# An antibody Fv against a DUF2283 domain-containing protein

The target is a bacterial DUF2283 domain-containing protein.

Target sequence: MRITYDTQADALYIQLREGKFVRNQEVAEGVILDIGEGDVLLGIEILEASTRLSPGDLARVEVLMPLEWVSTSS

Starting Fv: VH: EVQLVQSGAEVKKPGSSVKVSCKASGGTFNDYVYSWVRQAPGQGLEWMGVIVPFYGTTDYAQKFQGRVTITADESTSTAYMELSSLRSEDTAVYYCARSRIFFRHSVFWYWGQGTLVTVSS VL: NFMLTQPHSVSESPGKTVTISCTRSSGSVGKFFVQWYQQRPGSAPTTVIYRGKFRPSGVPDRFSGSIDSSSNSASLTISGLKTEDEADYYCQSVDLSTQSAVFGGGTKLTVL

Folding the sequences together gives this model.
């Protein structure tokens, strides 16, 4: 999973997987799902991100997961 | 700051090949996709193909299939487009453009300055 | 395989409003977002509208984009026209059948 921020677009991208793109689906204004073959979620786009998130939010990501999910060896 | 700096203008004879470079700065090279778009004199924009360096995959417009090769070198942050079997109608300005990783519906955010390729005898 | 059809040229006076259309010949314009690019003479294109209606940072709010599903078209609207808006304008979308980007033929905007 890759999270990137494009400063010119003011857009946050959450890339979940590679796949053959089928369609965009805007689920709320400026919140877009990128859907691939087999209804697989390829990614999420959050447009106008600076109006939705503070600078601190854009600079900081926390992943809080159950221990069984994070206990895989490196 | 993002920049795409292309190689200089070229004059080529029919039947030869041309290889245009596009050096990217700003951001991590493999976070983006690189397309090539050309524009003949007085004409519109024509998409030629794309490379996704992270996955090592390419897609080409059907018109150029078999004549175009798009490559990338992460170590130099440079994308390349090679067009073979040149004809006079290949005379155009060739642009590289950078987009986000979802290239098939991508916005071309950053454009190189263009490279004029003139094909004449 | 589809086409994006734009008018060849449009003109309007400074301070007025112009609308440039982009009609998709097949596949829904609502499912495949349309981008708009401005190209001044001798320059590379720049993005003025993406995802049908959003402006990149630095693009004036007098530029707006819209989608009309009934006519299967996108539109670029420029209000309060300035002489610096005189340029060629291209729409762009995706063709799933060929996995390729497709540009419209371009529209020359003249500000008289």

All structures and binding effects described here are computed, and it would take experiments to confirm them.

## The heavy-chain loops

The first mutant combines D31→W in CDR-H1 with Y55→R in CDR-H2, both in the heavy chain (HC; the light chain is LC, and each chain is numbered sequentially). Its predicted affinity, set against the starting design, comes out behind. Neither Fv can be placed reliably on the target, so contacts offer no explanation. The start remains the template, the best design so far and the one on which each new mutant is built.

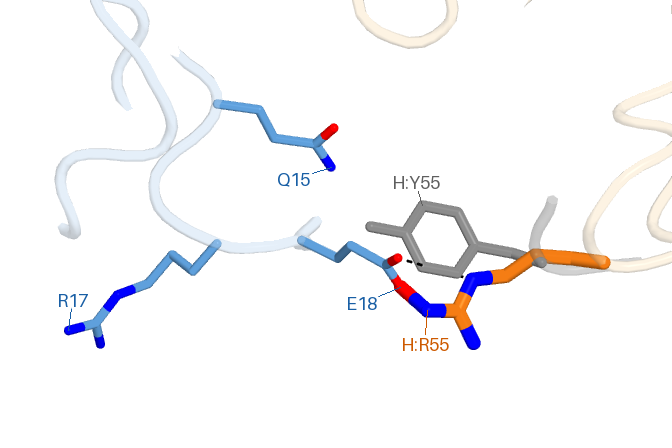
HC Y55→R near target Q15, R17 and E18, with the old side chain in gray, the new one in orange and target residues in blue. In every panel, a dashed line is a polar contact in that particular model; some don't hold up in repeat predictions, and the text doesn't count them.

HC R100→M, applied to CDR-H3, yields a tighter predicted binder. The Fv now takes up a defined position, with the methionine resting against D6 on a target strand. An uncharged side chain seems to fit here better than arginine, despite the acidic neighbour. This mutant becomes the template.

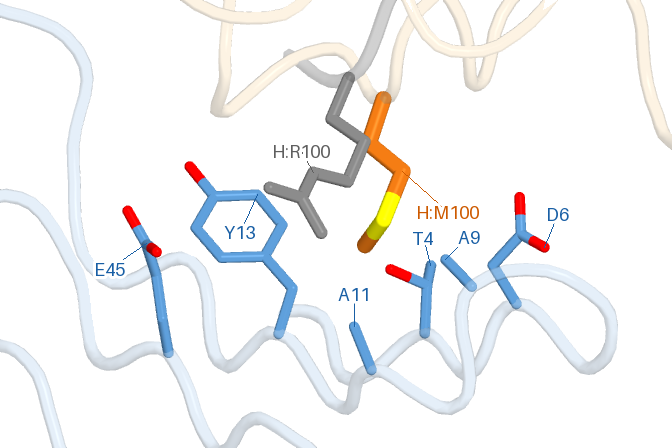
HC R100→M among target residues including D6, A9, Y13 and E45.

## CDR-L1 and the strand around target N24

With LC K31→F, the Fv is expected to bind far better. The lysine only grazes target R23 and N24, whereas the phenylalanine lies against R23 and its backbone forms a hydrogen bond with that of N24. Replacing a positive charge beside an arginine with a flat ring plausibly lets the loop approach closely enough for the backbones to pair. A salt bridge from HC D31 to target R2 is lost along the way. The swap is carried forward, giving a template with HC M100 and LC F31.

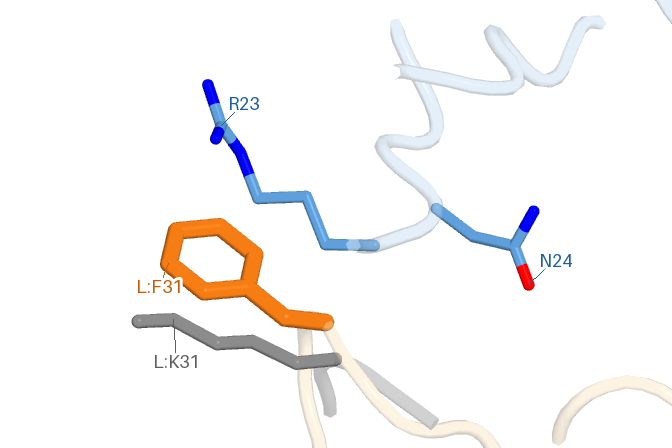
LC K31→F beside target R23 and N24.

The modelled affinity of LC F33→Y falls behind that of the template. Either ring sits against target N24 and I32, and tyrosine adds a hydrogen bond to the backbone of target E26. Elsewhere, HC D31 regains its salt bridge, but HC F103 parts from target L47. The new hydrogen bond may not repay the cost of stripping water from the hydroxyl and making room for it.

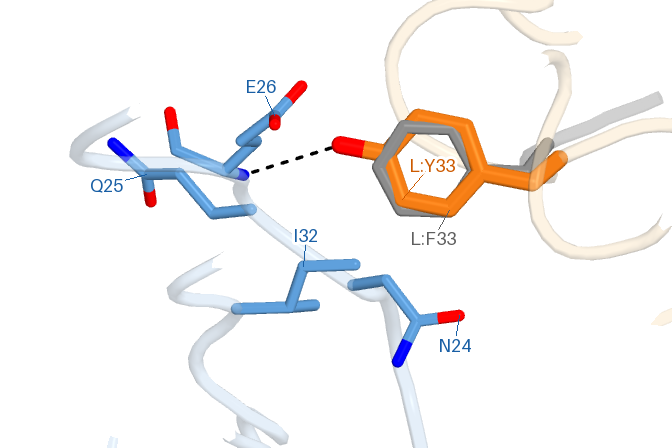
LC F33→Y with target N24, Q25, E26 and I32.

## Heavy-chain contacts with target E18, F21 and D34

HC Y55→H yields a binder computed to be about equivalent to the template. The tyrosine leans on target E18, while histidine finds no lasting partner, and LC Q99 also slips away from target K20. These contacts appear to contribute little. The template keeps its tyrosine.

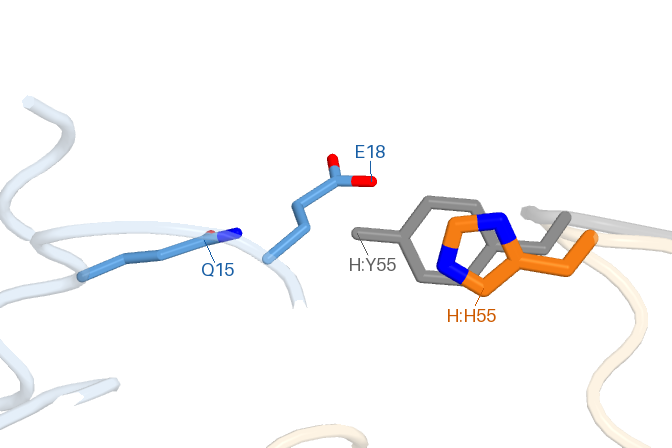
HC Y55→H near target Q15 and E18.

The HC R104→I mutant, altered in CDR-H3, is predicted to bind worse. Arginine lies against target F21 and forms a salt bridge with target D34, and the shorter, neutral isoleucine does neither. HC F102, HC F103 and LC F32 also lose touch with target A11, L47 and R23, respectively, although the HC D31 salt bridge returns. Both the reach and the charge of arginine probably matter, and it stays.

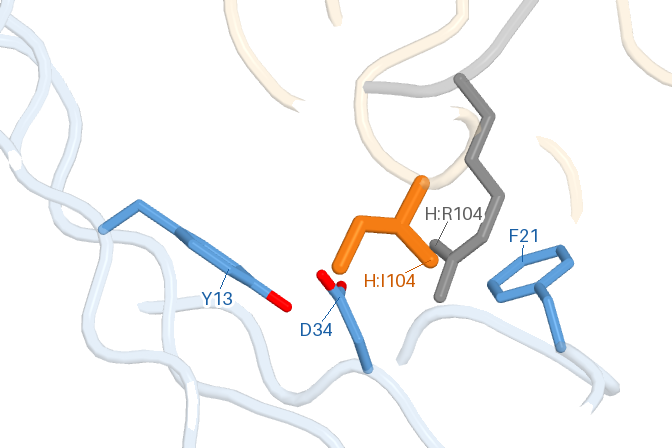
HC R104→I near target Y13, F21 and D34, with the old binder overlaid on the new pose.

## CDR-L2 and the surface around target E29 and L47

Set against the template, LC K53→S comes out behind in predicted affinity. The lysine forms salt bridges with target E26 and E29, while serine makes no persistent contact. No other contact changes, so the likeliest cause is the loss of a positive charge long enough to reach this acidic patch.

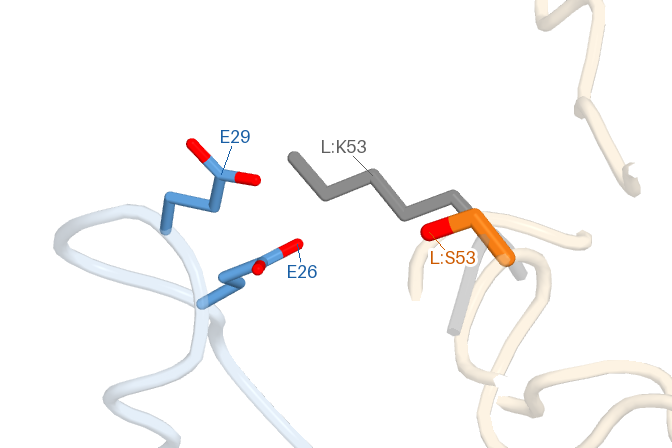
LC K53→S facing target E26 and E29.

LC F54→N, one position along, yields a far looser binder in the model. Phenylalanine covers target G30, L47 and E48, but asparagine merely brushes the last two. HC F102 and HC F103 also come away from target A11 and L47. The ring seems to serve as an anchor across separate stretches of the target chain, a role that a small polar amide cannot fill.

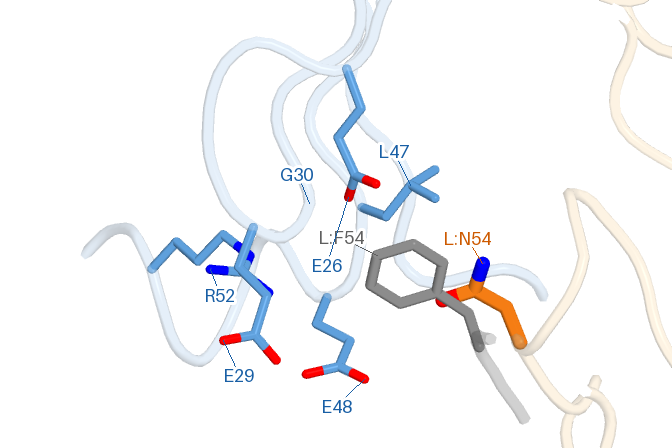
LC F54→N among target residues including G30, L47 and E48.

## Aromatic residues of the light chain

When LC F33→Y is paired with LC F54→Y, the mutant is expected to bind worse. LC Y33 again bonds to the backbone of target E26. LC Y54 keeps the old ring's contacts, adds packing against target E26, and forms hydrogen bonds with that residue and the backbone of target G30. Meanwhile LC F32 leaves target R23 and LC Q99 leaves target K20. Since LC F33→Y is unfavorable alone, the effect of LC Y54 is uncertain, but its extra bonds do not rescue the pair.

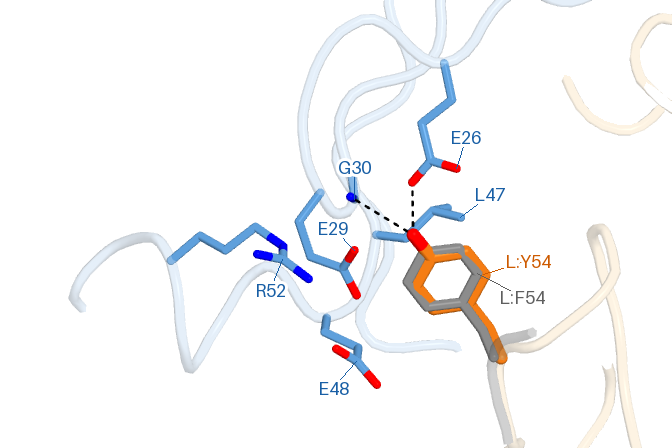
LC F54→Y among target residues including E26, G30, L47 and E48.

The computed affinity of LC F31→W comes out about even with the template's. Tryptophan preserves the packing against target R23 and the backbone bond with target N24, while HC Y55 loses contact with target E18. An aromatic face appears to be sufficient, with nothing gained from a larger one. The template retains LC F31.

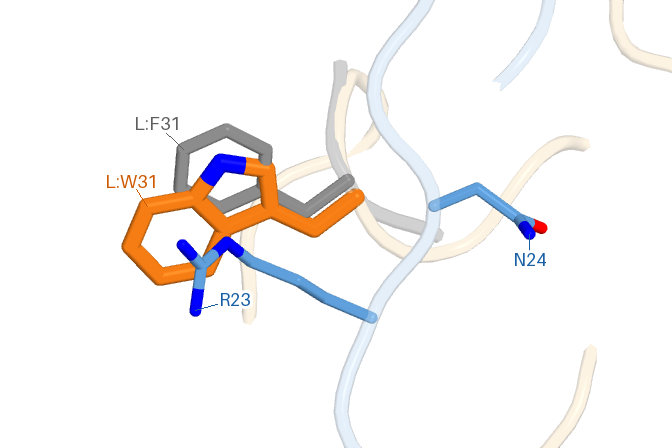
LC F31→W beside target R23 and N24.

## Heavy-chain contacts around target D6 and E45

HC F103→Y, in CDR-H3, yields a looser predicted binder. Phenylalanine rests on target L47, whereas tyrosine only skims target A11, E45 and L47. HC F102 loses target A11, and LC F32 loses target R23. Polar contacts appear instead: salt bridges from HC D31 to target R2 and from HC R104 to target E18, and a hydrogen bond from HC Y110 to target D6. They apparently fail to make up for the disturbed packing.

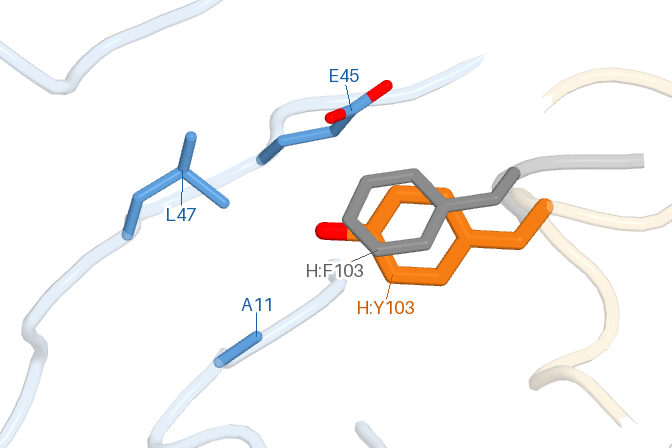
HC F103→Y with target A11, E45 and L47.

As for HC M100→R, which restores the starting residue, the model has it binding far worse. In this template methionine touches target D6 and A9. Arginine stays against D6 and forms a salt bridge with it but gives up A9, whose backbone now bonds to LC Y50. Nearby, HC F102 separates from target A11 and E45, and HC F103 from target L47. The charge pair likely comes at the price of unseating the rings of CDR-H3.

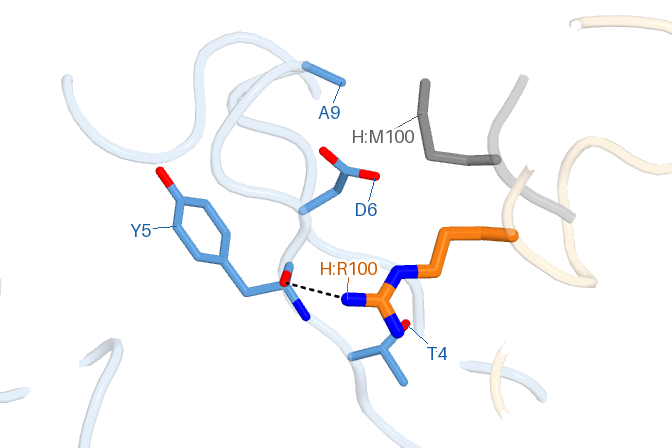
HC M100→R with target T4, Y5, D6 and A9.

The mutant carrying HC F102→R and LC F32→E comes out far behind the template in predicted affinity. HC F102 lies against target A11, Y13 and E45; arginine keeps the last two and forms salt bridges with target D6 and E45. LC F32 lies against target R23, but glutamate fails to engage it despite the opposite charge.

The interface also shifts. HC D31, HC W109 and LC Y50 pick up target R2, Q8 and A9, respectively, while HC F103 loses target L47, LC F33 loses target I32, and LC F31 loses its backbone bond to target N24. Neither swap can be blamed alone, but added salt bridges again seem a poor trade for aromatic packing.

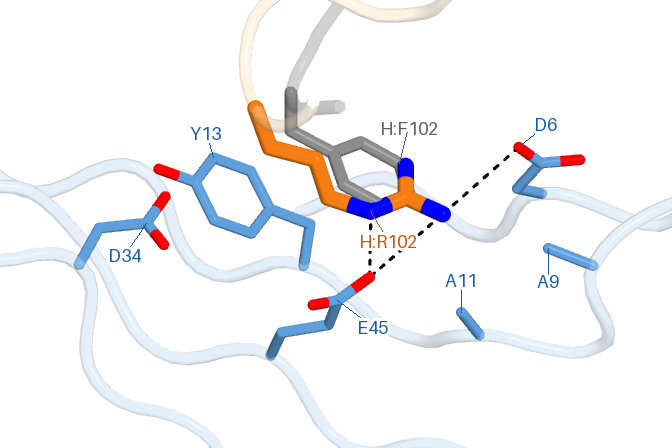
HC F102→R among target residues including D6, A11, Y13 and E45.

HC Y32→K, applied to CDR-H1, yields a binder modelled as roughly the template's equal. Both side chains make only glancing contact with target D6, which may be why exchanging a ring for a charge matters so little here. The template is unchanged.

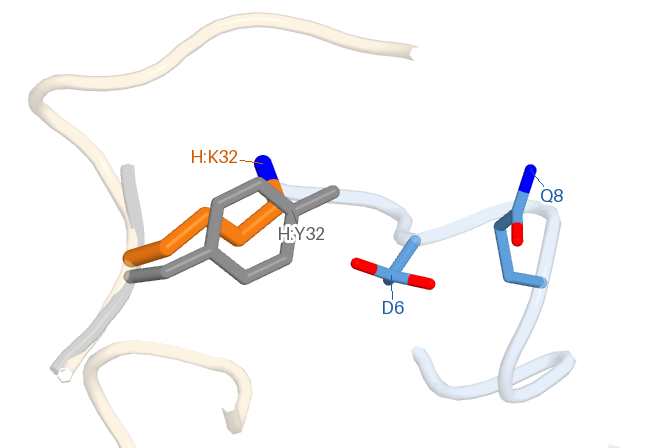
HC Y32→K near target D6 and Q8.

## CDR-H2 and the light-chain rings

With HC F54→E and LC F54→K together, binding is predicted to be far worse. In the template the HC ring scarcely reaches target R2, while the LC ring covers target G30, L47 and E48. The mutant has no dependable bound arrangement, so its contacts cannot be read. The earlier asparagine result casts suspicion on the LC swap, though the HC swap may contribute.

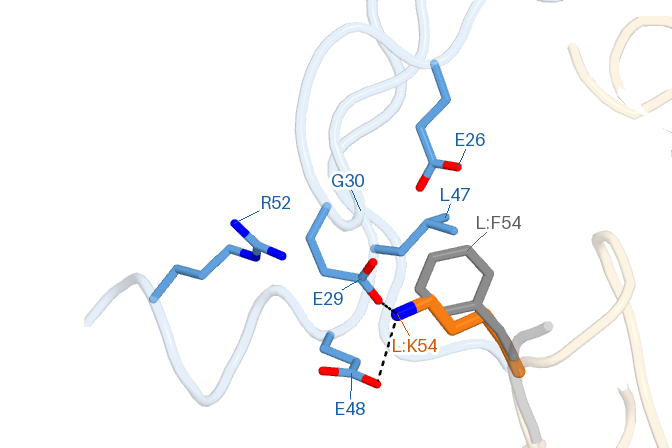
LC F54→K with target residues including E29, G30, L47 and E48.

The expected affinity of LC F33→N combined with LC F54→H falls far behind the template's. The swaps replace the ring against target N24 and I32 and the ring against target G30, L47 and E48, and the model no longer settles on a clear complex. Smaller, more polar side chains presumably cover target I32 and L47 poorly, but the share of each swap is unknown.

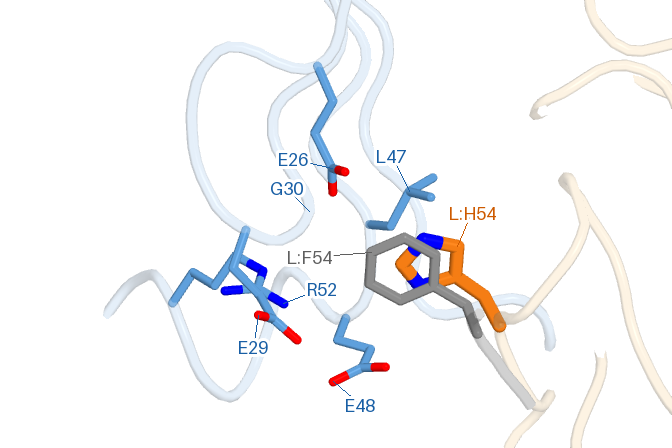
LC F54→H with target residues including G30, L47, E48 and R52.

HC Y55→S together with LC F33→Y yields a looser computed binder. Serine gives up the contact with target E18, and LC Y33 keeps its packing while again bonding to the backbone of target E26. HC Y110 loses a hydrogen bond to target Q8, and LC Q99 leaves target K20. The result resembles that of LC F33→Y alone, so it says little about the serine. Neither swap is kept.

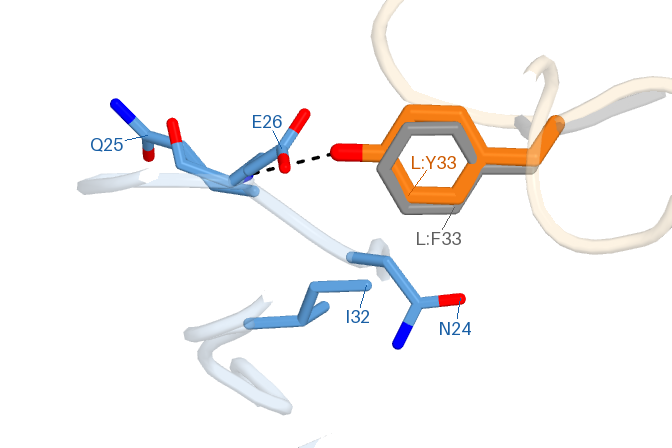
LC F33→Y in the double mutant, with target N24, Q25, E26 and I32.

## CDR-H3 and CDR-L3

The mutant joining HC M100→L with LC L96→S is predicted to bind better. HC L100 stays against target D6, though no longer against A9. LC S96 keeps the leucine's contacts with target F21 and V22 and adds a hydrogen bond to the V22 backbone. HC F102 and HC F103 lose target A11 and L47, so those contacts are not indispensable. The new bond, gained without sacrificing local packing, is a plausible source of the improvement, but neither swap is tested alone. Both are carried forward.

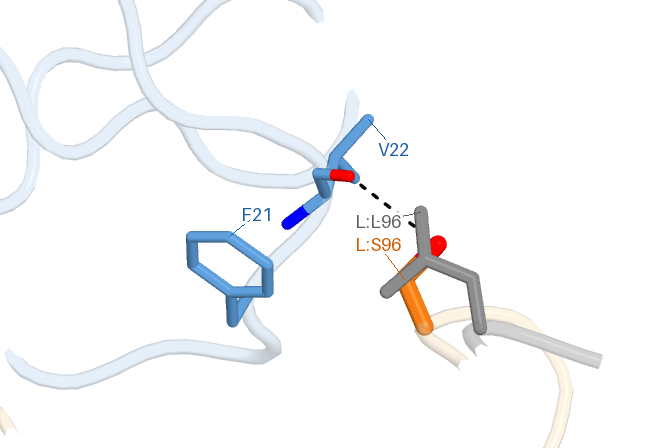
LC L96→S beside target F21 and V22.

## The whole interface

This last mutant is the best design overall. It differs from the start by HC R100→L, LC K31→F and LC L96→S, and is predicted to bind far better, through a confidently modelled interface.

Final Fv: VH: EVQLVQSGAEVKKPGSSVKVSCKASGGTFNDYVYSWVRQAPGQGLEWMGVIVPFYGTTDYAQKFQGRVTITADESTSTAYMELSSLRSEDTAVYYCARSLIFFRHSVFWYWGQGTLVTVSS VL: NFMLTQPHSVSESPGKTVTISCTRSSGSVGFFFVQWYQQRPGSAPTTVIYRGKFRPSGVPDRFSGSIDSSSNSASLTISGLKTEDEADYYCQSVDSSTQSAVFGGGTKLTVL

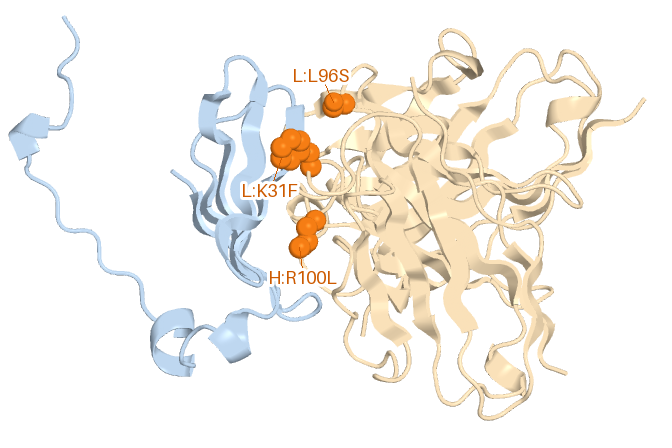
The final complex, with the target in pale blue, the binder in pale orange and the side chains that differ from the start as orange spheres.

The predictions favor a light chain that lays aromatic rings across this target: phenylalanine or tryptophan at LC 31 against target R23, phenylalanine at LC 33 against target N24 and I32, and phenylalanine at LC 54 over target G30, L47 and E48. In CDR-H3 they favor methionine or leucine at HC 100, and phenylalanine over tyrosine at HC 103. Support for HC L100, HC F102, LC F32 and the small hydrogen-bonding LC S96 comes only from paired swaps.

Positive charge is favored at particular sites: LC K53 beside target E26 and E29, and HC R104, which pairs with target D34 in the template where it is tested. LC R51 also forms a salt bridge with target E45 in the final model, but is never varied. HC 32 and HC 55 look more forgiving, accepting lysine and histidine, respectively.

The predictions disfavor arginine at HC 100, lysine at LC 31, tyrosine at LC 33 and a small polar residue at LC 54. More broadly, they favor keeping the rings seated over adding a salt bridge or hydrogen bond at their expense.